Editing a minibinder against thioredoxin

The target is thioredoxin from a Thermoprotei archaeon.

Target sequence: MKLLESHSDLRMFIKNNEIALIAFLDMNKANDRYFHDVLTVLERRAGYMISFAFVDIGKDSDSQALLPQGRVTPLVRLYVRGVKTFEQEGCFGEFLSDLAALKQGIKDVLKSRGYKTLF

Starting binder sequence: SSEGEVIDVVVRLVDESGESRARFHLRKDASGVIIVDAEIKAKNPRRLLKYLRYLELLVEIVARR

Co-folded model of the target and the binder:
Amino acid sequence: MKLLESHSDLRMFIKNNEIALIAFLDMNKANDRYFHDVLTVLERRAGYMISFAFVDIGKDSDSQALLPQGRVTPLVRLYVRGVKTFEQEGCFGEFLSDLAALKQGIKDVLKSRGYKTLF
Amino acid sequence: SSEGEVIDVVVRLVDESGESRARFHLRKDASGVIIVDAEIKAKNPRRLLKYLRYLELLVEIVARR
Repeated sequence: MKLLESHSDLRMFIKNNEIALIAFLDMNKANDRYFHDVLTVLERRAGYMISFAFVDIGKDSDSQALLPQGRVTPLVRLYVRGVKTFEQEGCFGEFLSDLAALKQGIKDVLKSRGYKTLF
Repeated sequence: SSEGEVIDVVVRLVDESGESRARFHLRKDASGVIIVDAEIKAKNPRRLLKYLRYLELLVEIVARR
């Protein structure tokens, strides 16, 4: 999963990918490392159509500034043609449950926009 | 903790009618998971139906325990 380190990286990633998933994570926290693993499994299944990236807000103060104001990690955002269509703040803390919840929400949004999902 | 882990998840969906959201507040301990509270702010039935699918998922998760 690609690491993004600046507002420019975020803007370019959203612009250059038809379907972009961006996760904001603090990799100093066990819960966020766990959620990174959930997203890695999702990427293996959905990476044929969704581009995955993350921001490690625990890396430095510049990276921490990339977290949207008023949000906490783990945070997931889905952009379709540059438009934010889905956001999940927090996680359930159980691998199969977290994977199922992300799949359900993301597939519902993509199907409503005319995409065929095979993950 | 042995008293239970508090789980707080917020899901936001954005479309032409604006942003809607649902908050799921759960408690997890050694004996299982319970739904403490759920709050849904949706302006139309289609948004409500999407959030009800999340609630169905949560019920399935609880029922597996």

None of these binders has been made or tested; every structure and binding outcome is a computed prediction.

How should the L57W design rank against the starting binder, our first template? Prediction: below it. Leu57, on the binder's helix, rests against the target's Ala100 and Ala101, whereas tryptophan finds no lasting partner. The binder shifts, its Ile7 and Leu58 leaving target Phe92 as its Tyr51 reaches target Gln104 and Gly105. The indole ring is probably too bulky for this spot, and leucine stays.

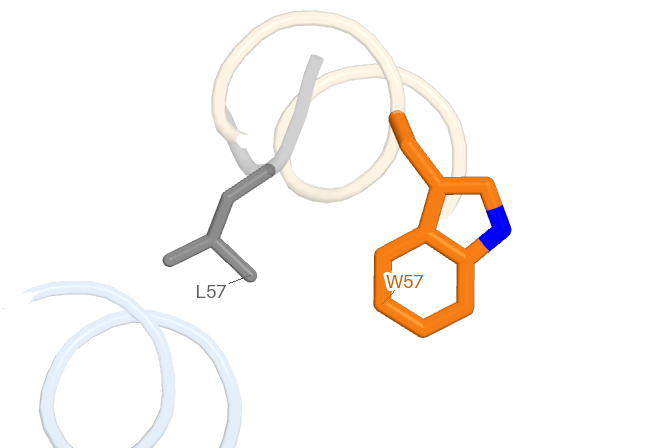
L57W, with the old binder overlaid on the new pose, the old side chain gray and the new one orange; target residues, blue in close-ups, are too distant to appear. These views use one predicted model apiece and draw its polar contacts as dashes; the text counts only contacts that most of the models share.

Does the binder attach better after R12H? Prediction: no, it attaches less well. Arg12, on the binder's first strand, forms salt bridges with target Glu87 and Glu89, despite the like charge of target Arg71 nearby. Histidine keeps the backbone hydrogen bond to Glu87 but loses the bridges, presumably because it is shorter and mostly uncharged. The template keeps arginine.

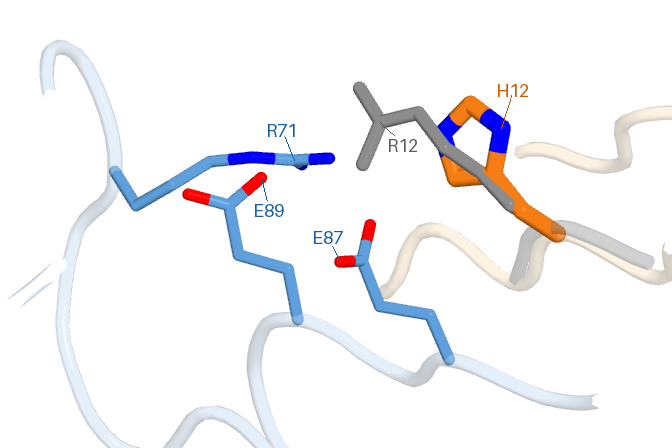
R12H with target Arg71, Glu87 and Glu89.

Would V11L make a stronger or a weaker candidate for binding? Prediction: much weaker, it seems. Val11, on the same binder strand, sits against target Phe86; leucine meets target Gln88 and Phe92 instead. Other contacts lapse, including binder Val9 with target Cys91 and binder Leu26 with target Phe92. Compact, beta-branched valine may fit the paired strands better, and it remains.

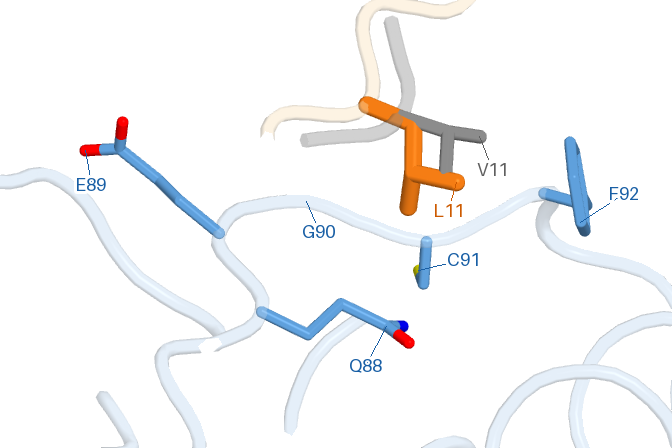
V11L with target Gln88 through Phe92, the old binder overlaid on the new pose.

What does R47N do to the interaction with the target? Prediction: it tightens it. At this position on the binder's helix, neither arginine nor the smaller, neutral asparagine keeps in contact with the target, so the contacts do not explain the gain. This design becomes the template.

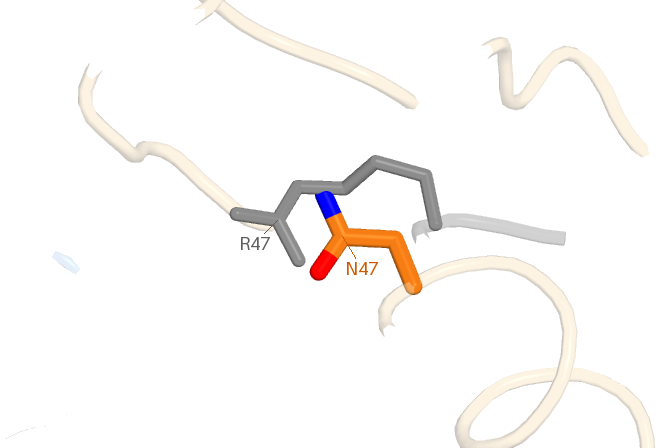
R47N, with no target residue near enough to draw.

Does L57Q favour or disfavour binding? Prediction: it strongly disfavours binding. Glutamine gives up leucine's contacts with target Ala100 and Ala101. Along the binder's helix, Arg53 also parts from target Gln104, and Tyr54 loses its hydrogen bond to the Ala101 backbone. A polar amide is probably a poor match for alanine methyl groups, and the edit is dropped.

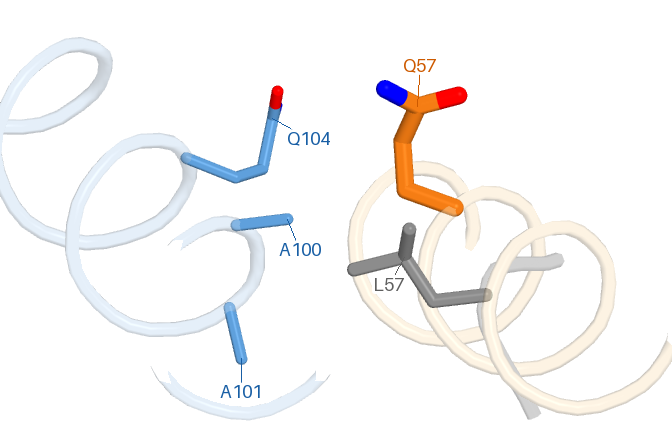
L57Q with target Ala100, Ala101 and Gln104.

Where should V14I stand against the template in binding? Prediction: above it. On the binder's first strand, valine and isoleucine both lie against target Lys84 and Thr85, with hydrogen bonds from their backbone to target Thr85 and Arg113. The side chain grows by a carbon, but the unchanged contacts offer no clear reason for the gain. V14I joins R47N in the template.

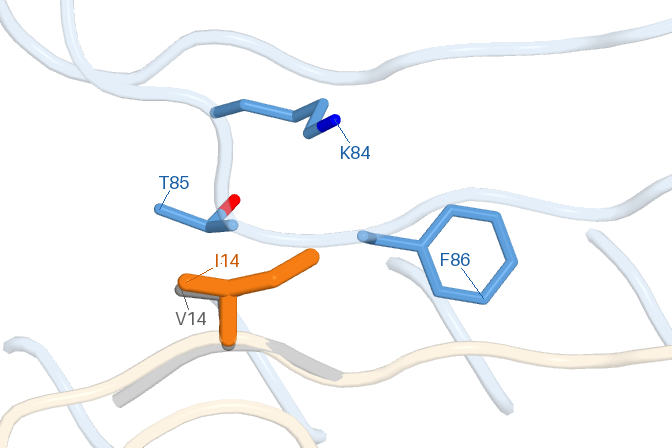
V14I with target Lys84, Thr85 and Phe86.

After Y54F, does the binder hold the target better? Prediction: no, about as before. Binder Tyr54 touches target Ala101 and Gly105 and hydrogen-bonds to target Gln88 and the Ala101 backbone. Phenylalanine lacks the hydroxyl and these bonds, but its ring settles against target Phe92 and Ala101. Nonpolar contact may make up the difference. Tyrosine stays.

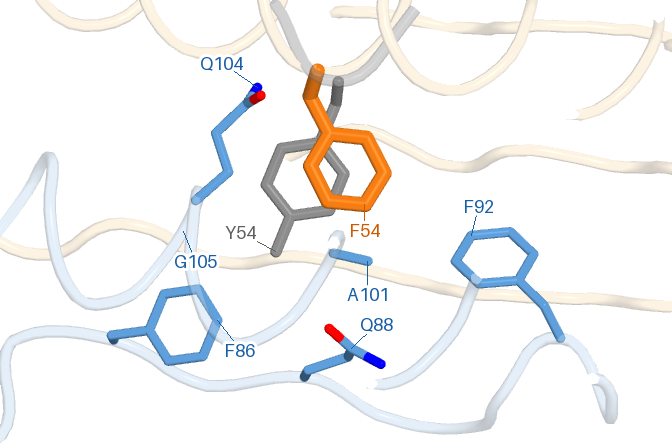
Y54F with target Phe86, Gln88, Phe92, Ala101, Gln104 and Gly105.

Is the L13V design a stronger or a weaker candidate? Prediction: weaker, it seems. Either residue on the binder's strand reaches target Phe86. Farther off, binder Ile7 and Leu26 lose touch with target Phe92, while binder Ile61 and Arg65 gain it. The shorter side chain may alter how the binder sits, though the local contact explains little. Leucine is retained.

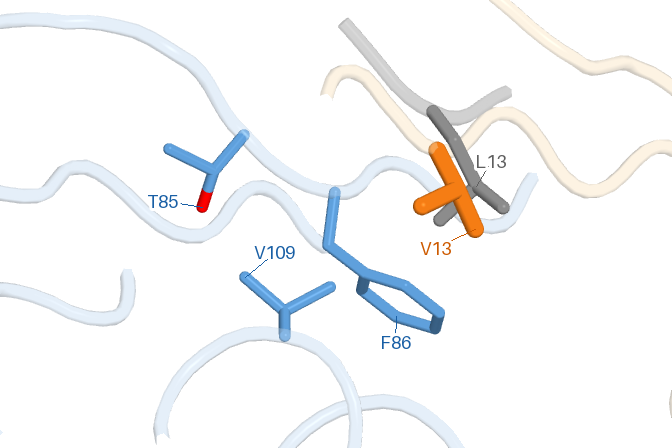
L13V with target Thr85, Phe86 and Val109.

What does I14Y do to the interaction? Prediction: nothing notable; the interaction holds. Tyrosine lies against target Lys84 and Thr85 as isoleucine does, and its backbone still bonds to target Thr85 and Arg113. The site appears to have room for a ring without rewarding one. The template is unchanged.

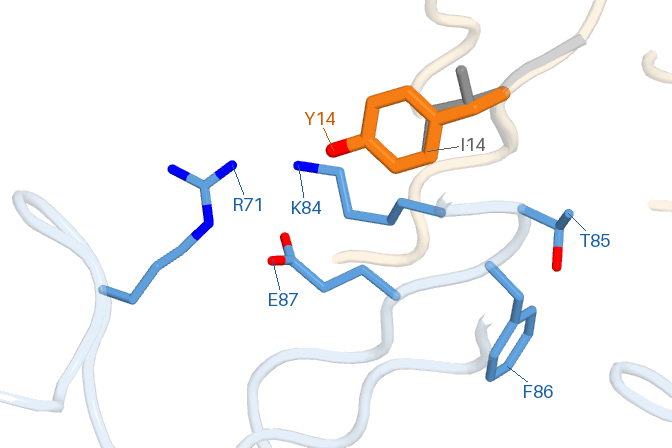
I14Y with target Arg71 and Lys84 through Glu87.

Is binding favoured or disfavoured by R64D? Prediction: neither. Arg64, at the end of the binder's helix, forms a salt bridge with Glu94 in a target loop, while aspartate has no persistent target contact. The bridge seems to contribute little, as is common for ion pairs exposed to water. Arginine stays.

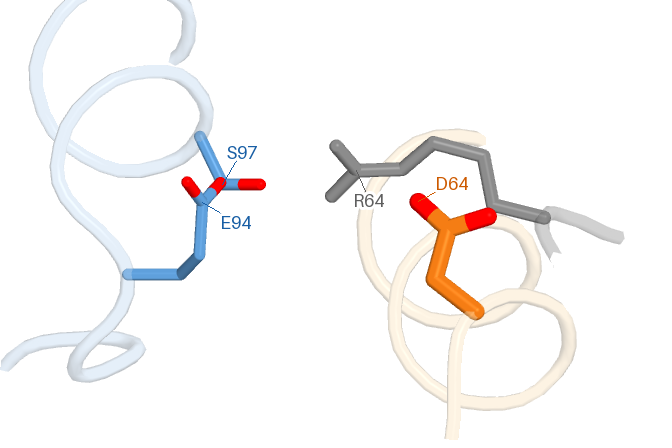
R64D with target Glu94 and Ser97.

How should R12M rank against the template in binding? Prediction: far below it. Methionine preserves the binder's backbone hydrogen bond to target Glu87 and still leans on that residue, but the salt bridges to target Glu87 and Glu89 vanish. Binder Lys50 also loses its hydrogen bond to target Ser112. Length without positive charge is apparently not enough, so the edit is set aside.

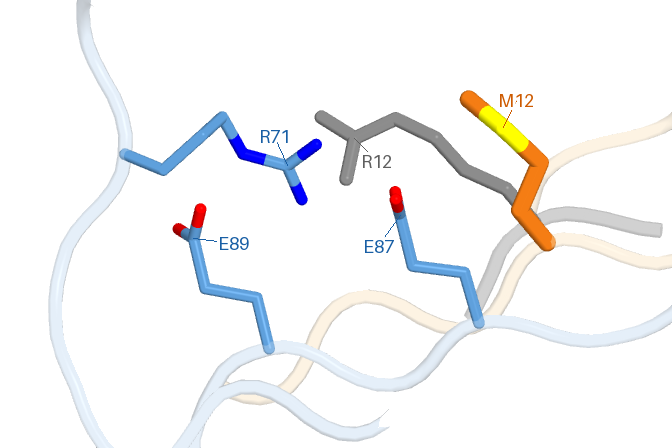
R12M with target Arg71, Glu87 and Glu89.

Does the binder attach better with K50L? Prediction: yes, it attaches better. Lys50, on the binder's helix, touches target Asp108 and hydrogen-bonds to target Ser112. Leucine instead lies along Gln104, Gly105 and Asp108 of the target's helix, where glycine plausibly leaves room for a nonpolar side chain. Binder Arg46 also takes over from binder Arg53 in the salt bridge to Asp108 and bonds to its backbone, which may contribute. The template now carries V14I/R47N/K50L.

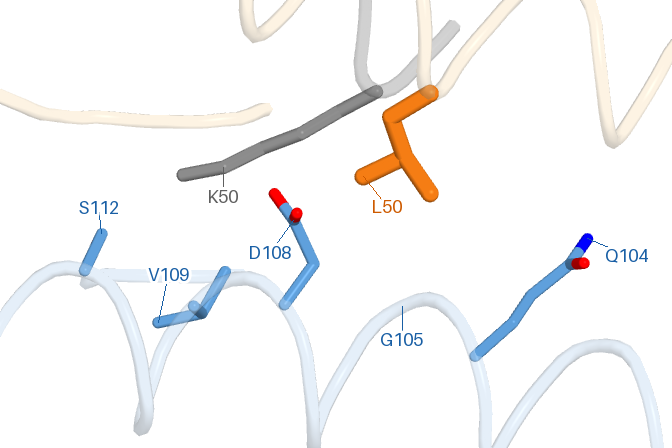
K50L with target Gln104, Gly105, Asp108, Val109 and Ser112.

Would I14T give a stronger or a weaker candidate? Prediction: neither; it seems equivalent. The smaller, polar threonine no longer presses against target Lys84 and Thr85, yet its backbone keeps the hydrogen bonds to target Thr85 and Arg113. This suggests that the backbone does most of the work here. Isoleucine remains.

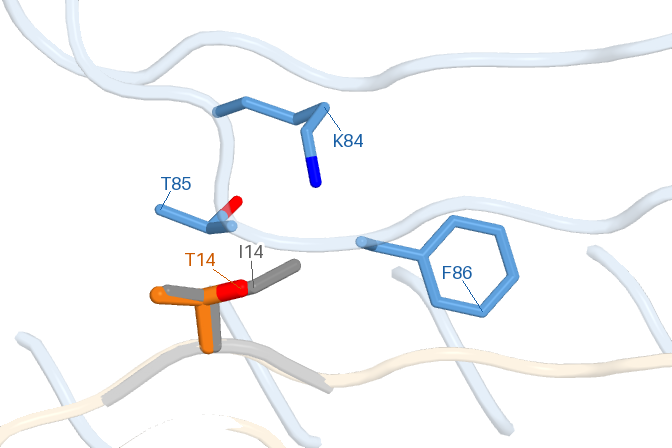
I14T with target Lys84, Thr85 and Phe86.

What does L13V do to the interaction now that the template includes K50L? Prediction: nothing notable. Valine trades leucine's contact with target Phe86 for one with target Val109, and binder Tyr54 gains a hydrogen bond to target Gln88. Binder Leu50 may help the interface absorb an edit that was unfavourable earlier. The template keeps Leu13.

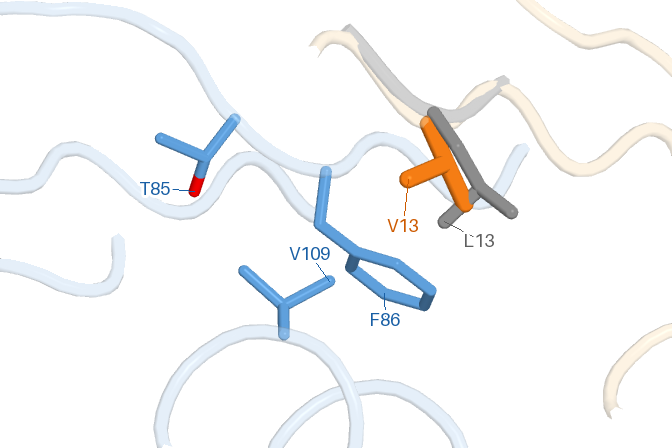
L13V with target Thr85, Phe86 and Val109.

Does R12E favour or disfavour binding? Prediction: it strongly disfavours binding. The binder adopts a different pose, in which its Glu12 has no stable target contact, not even the backbone bond to target Glu87. Repulsion from target Glu87 and Glu89, arginine's salt-bridge partners, is the likely cause. The edit is discarded.

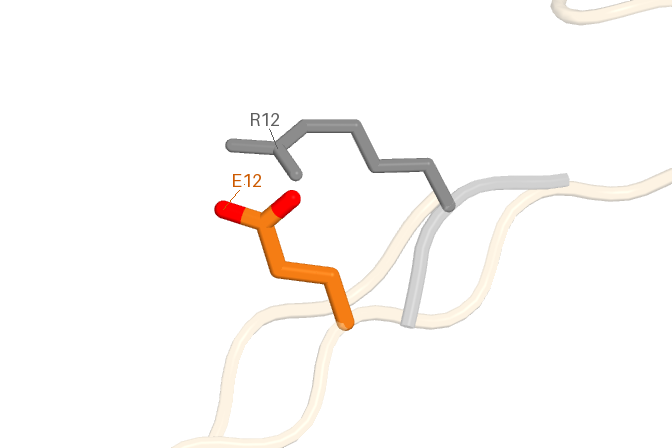
R12E, with the old binder overlaid on the new pose and no target residue near enough to draw.

Where should the reversion I14V stand against the template in binding? Prediction: level with it. Valine matches isoleucine's contacts with target Lys84, Thr85 and Arg113. Isoleucine's earlier advantage is not seen with K50L present, so it may depend on the rest of the binder. The template keeps Ile14.

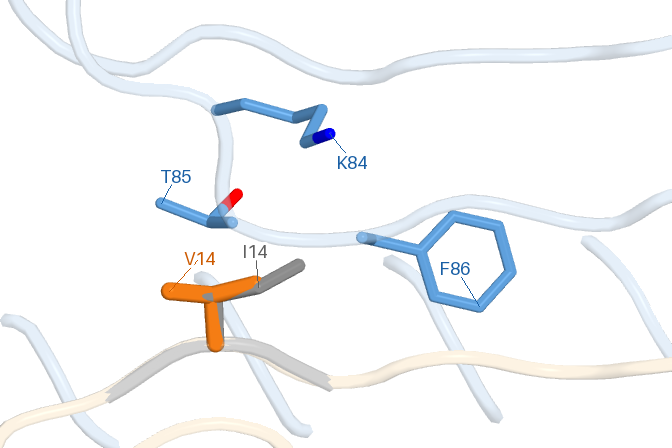
I14V with target Lys84, Thr85 and Phe86.

Does the binder attach better after L57I? Prediction: no, about as before. In this template, binder Leu57 nestles against target Phe92, Ser97 and Ala101; isoleucine keeps these partners and adds target Ala100. Set beside tryptophan and glutamine, this suggests a need for a medium-sized aliphatic side chain, with some freedom in its branching. Leucine stays.

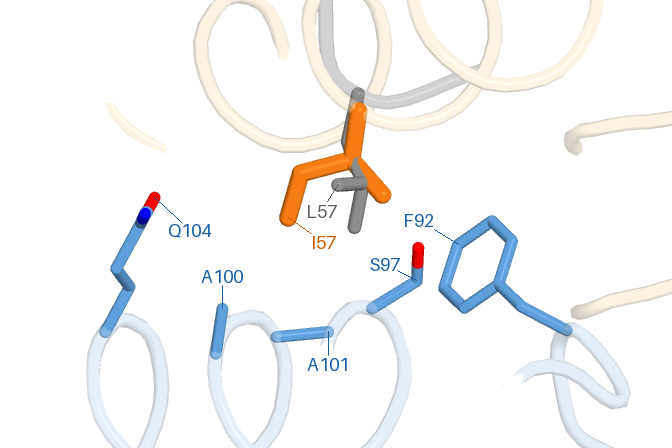
L57I with target Phe92, Ser97, Ala100, Ala101 and Gln104.

The best design overall is V14I/R47N/K50L. It is predicted to bind far better than the starting binder, and its interface is modelled with confidence.

Final binder sequence: SSEGEVIDVVVRLIDESGESRARFHLRKDASGVIIVDAEIKAKNPRNLLLYLRYLELLVEIVARR

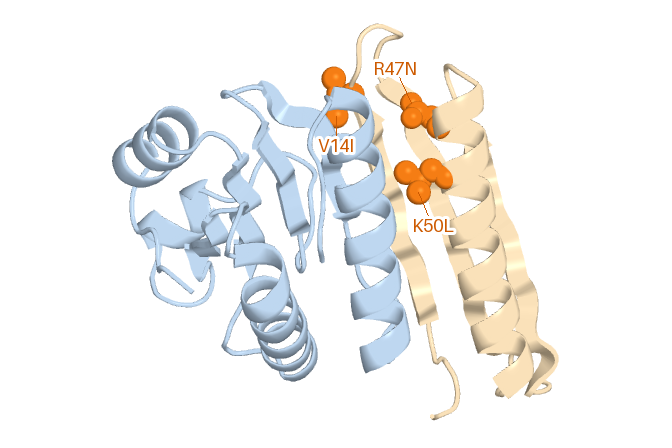
The final complex, with the target pale blue, the binder pale orange and the V14I/R47N/K50L side chains as orange spheres.

For this target, the predictions favour a binder strand whose backbone, at positions 10, 12 and 14, pairs with target Glu89, Glu87 and Thr85. They favour arginine at binder position 12, facing the glutamates, and valine at 11, against target Phe86. Leucine is the safer choice at binder position 13, while 14 accepts varied side chains, with isoleucine never bettered.

On the binder's helix, the predictions favour leucine at 50, over target Gln104, Gly105 and Asp108, and leucine or isoleucine at 57, beside target Ala101; either tyrosine or phenylalanine serves at 54. Binder Ile7, Val9, Leu58 and Ile61 add a nonpolar surround for target Phe92, though no edit probes them. Binder Asn47 is favoured for no evident reason, and the salt bridge from binder Arg64 appears dispensable. The changes to avoid, on these predictions, are removing or reversing the positive charge at binder position 12, lengthening 11 to leucine, and placing a bulky or polar side chain at 57.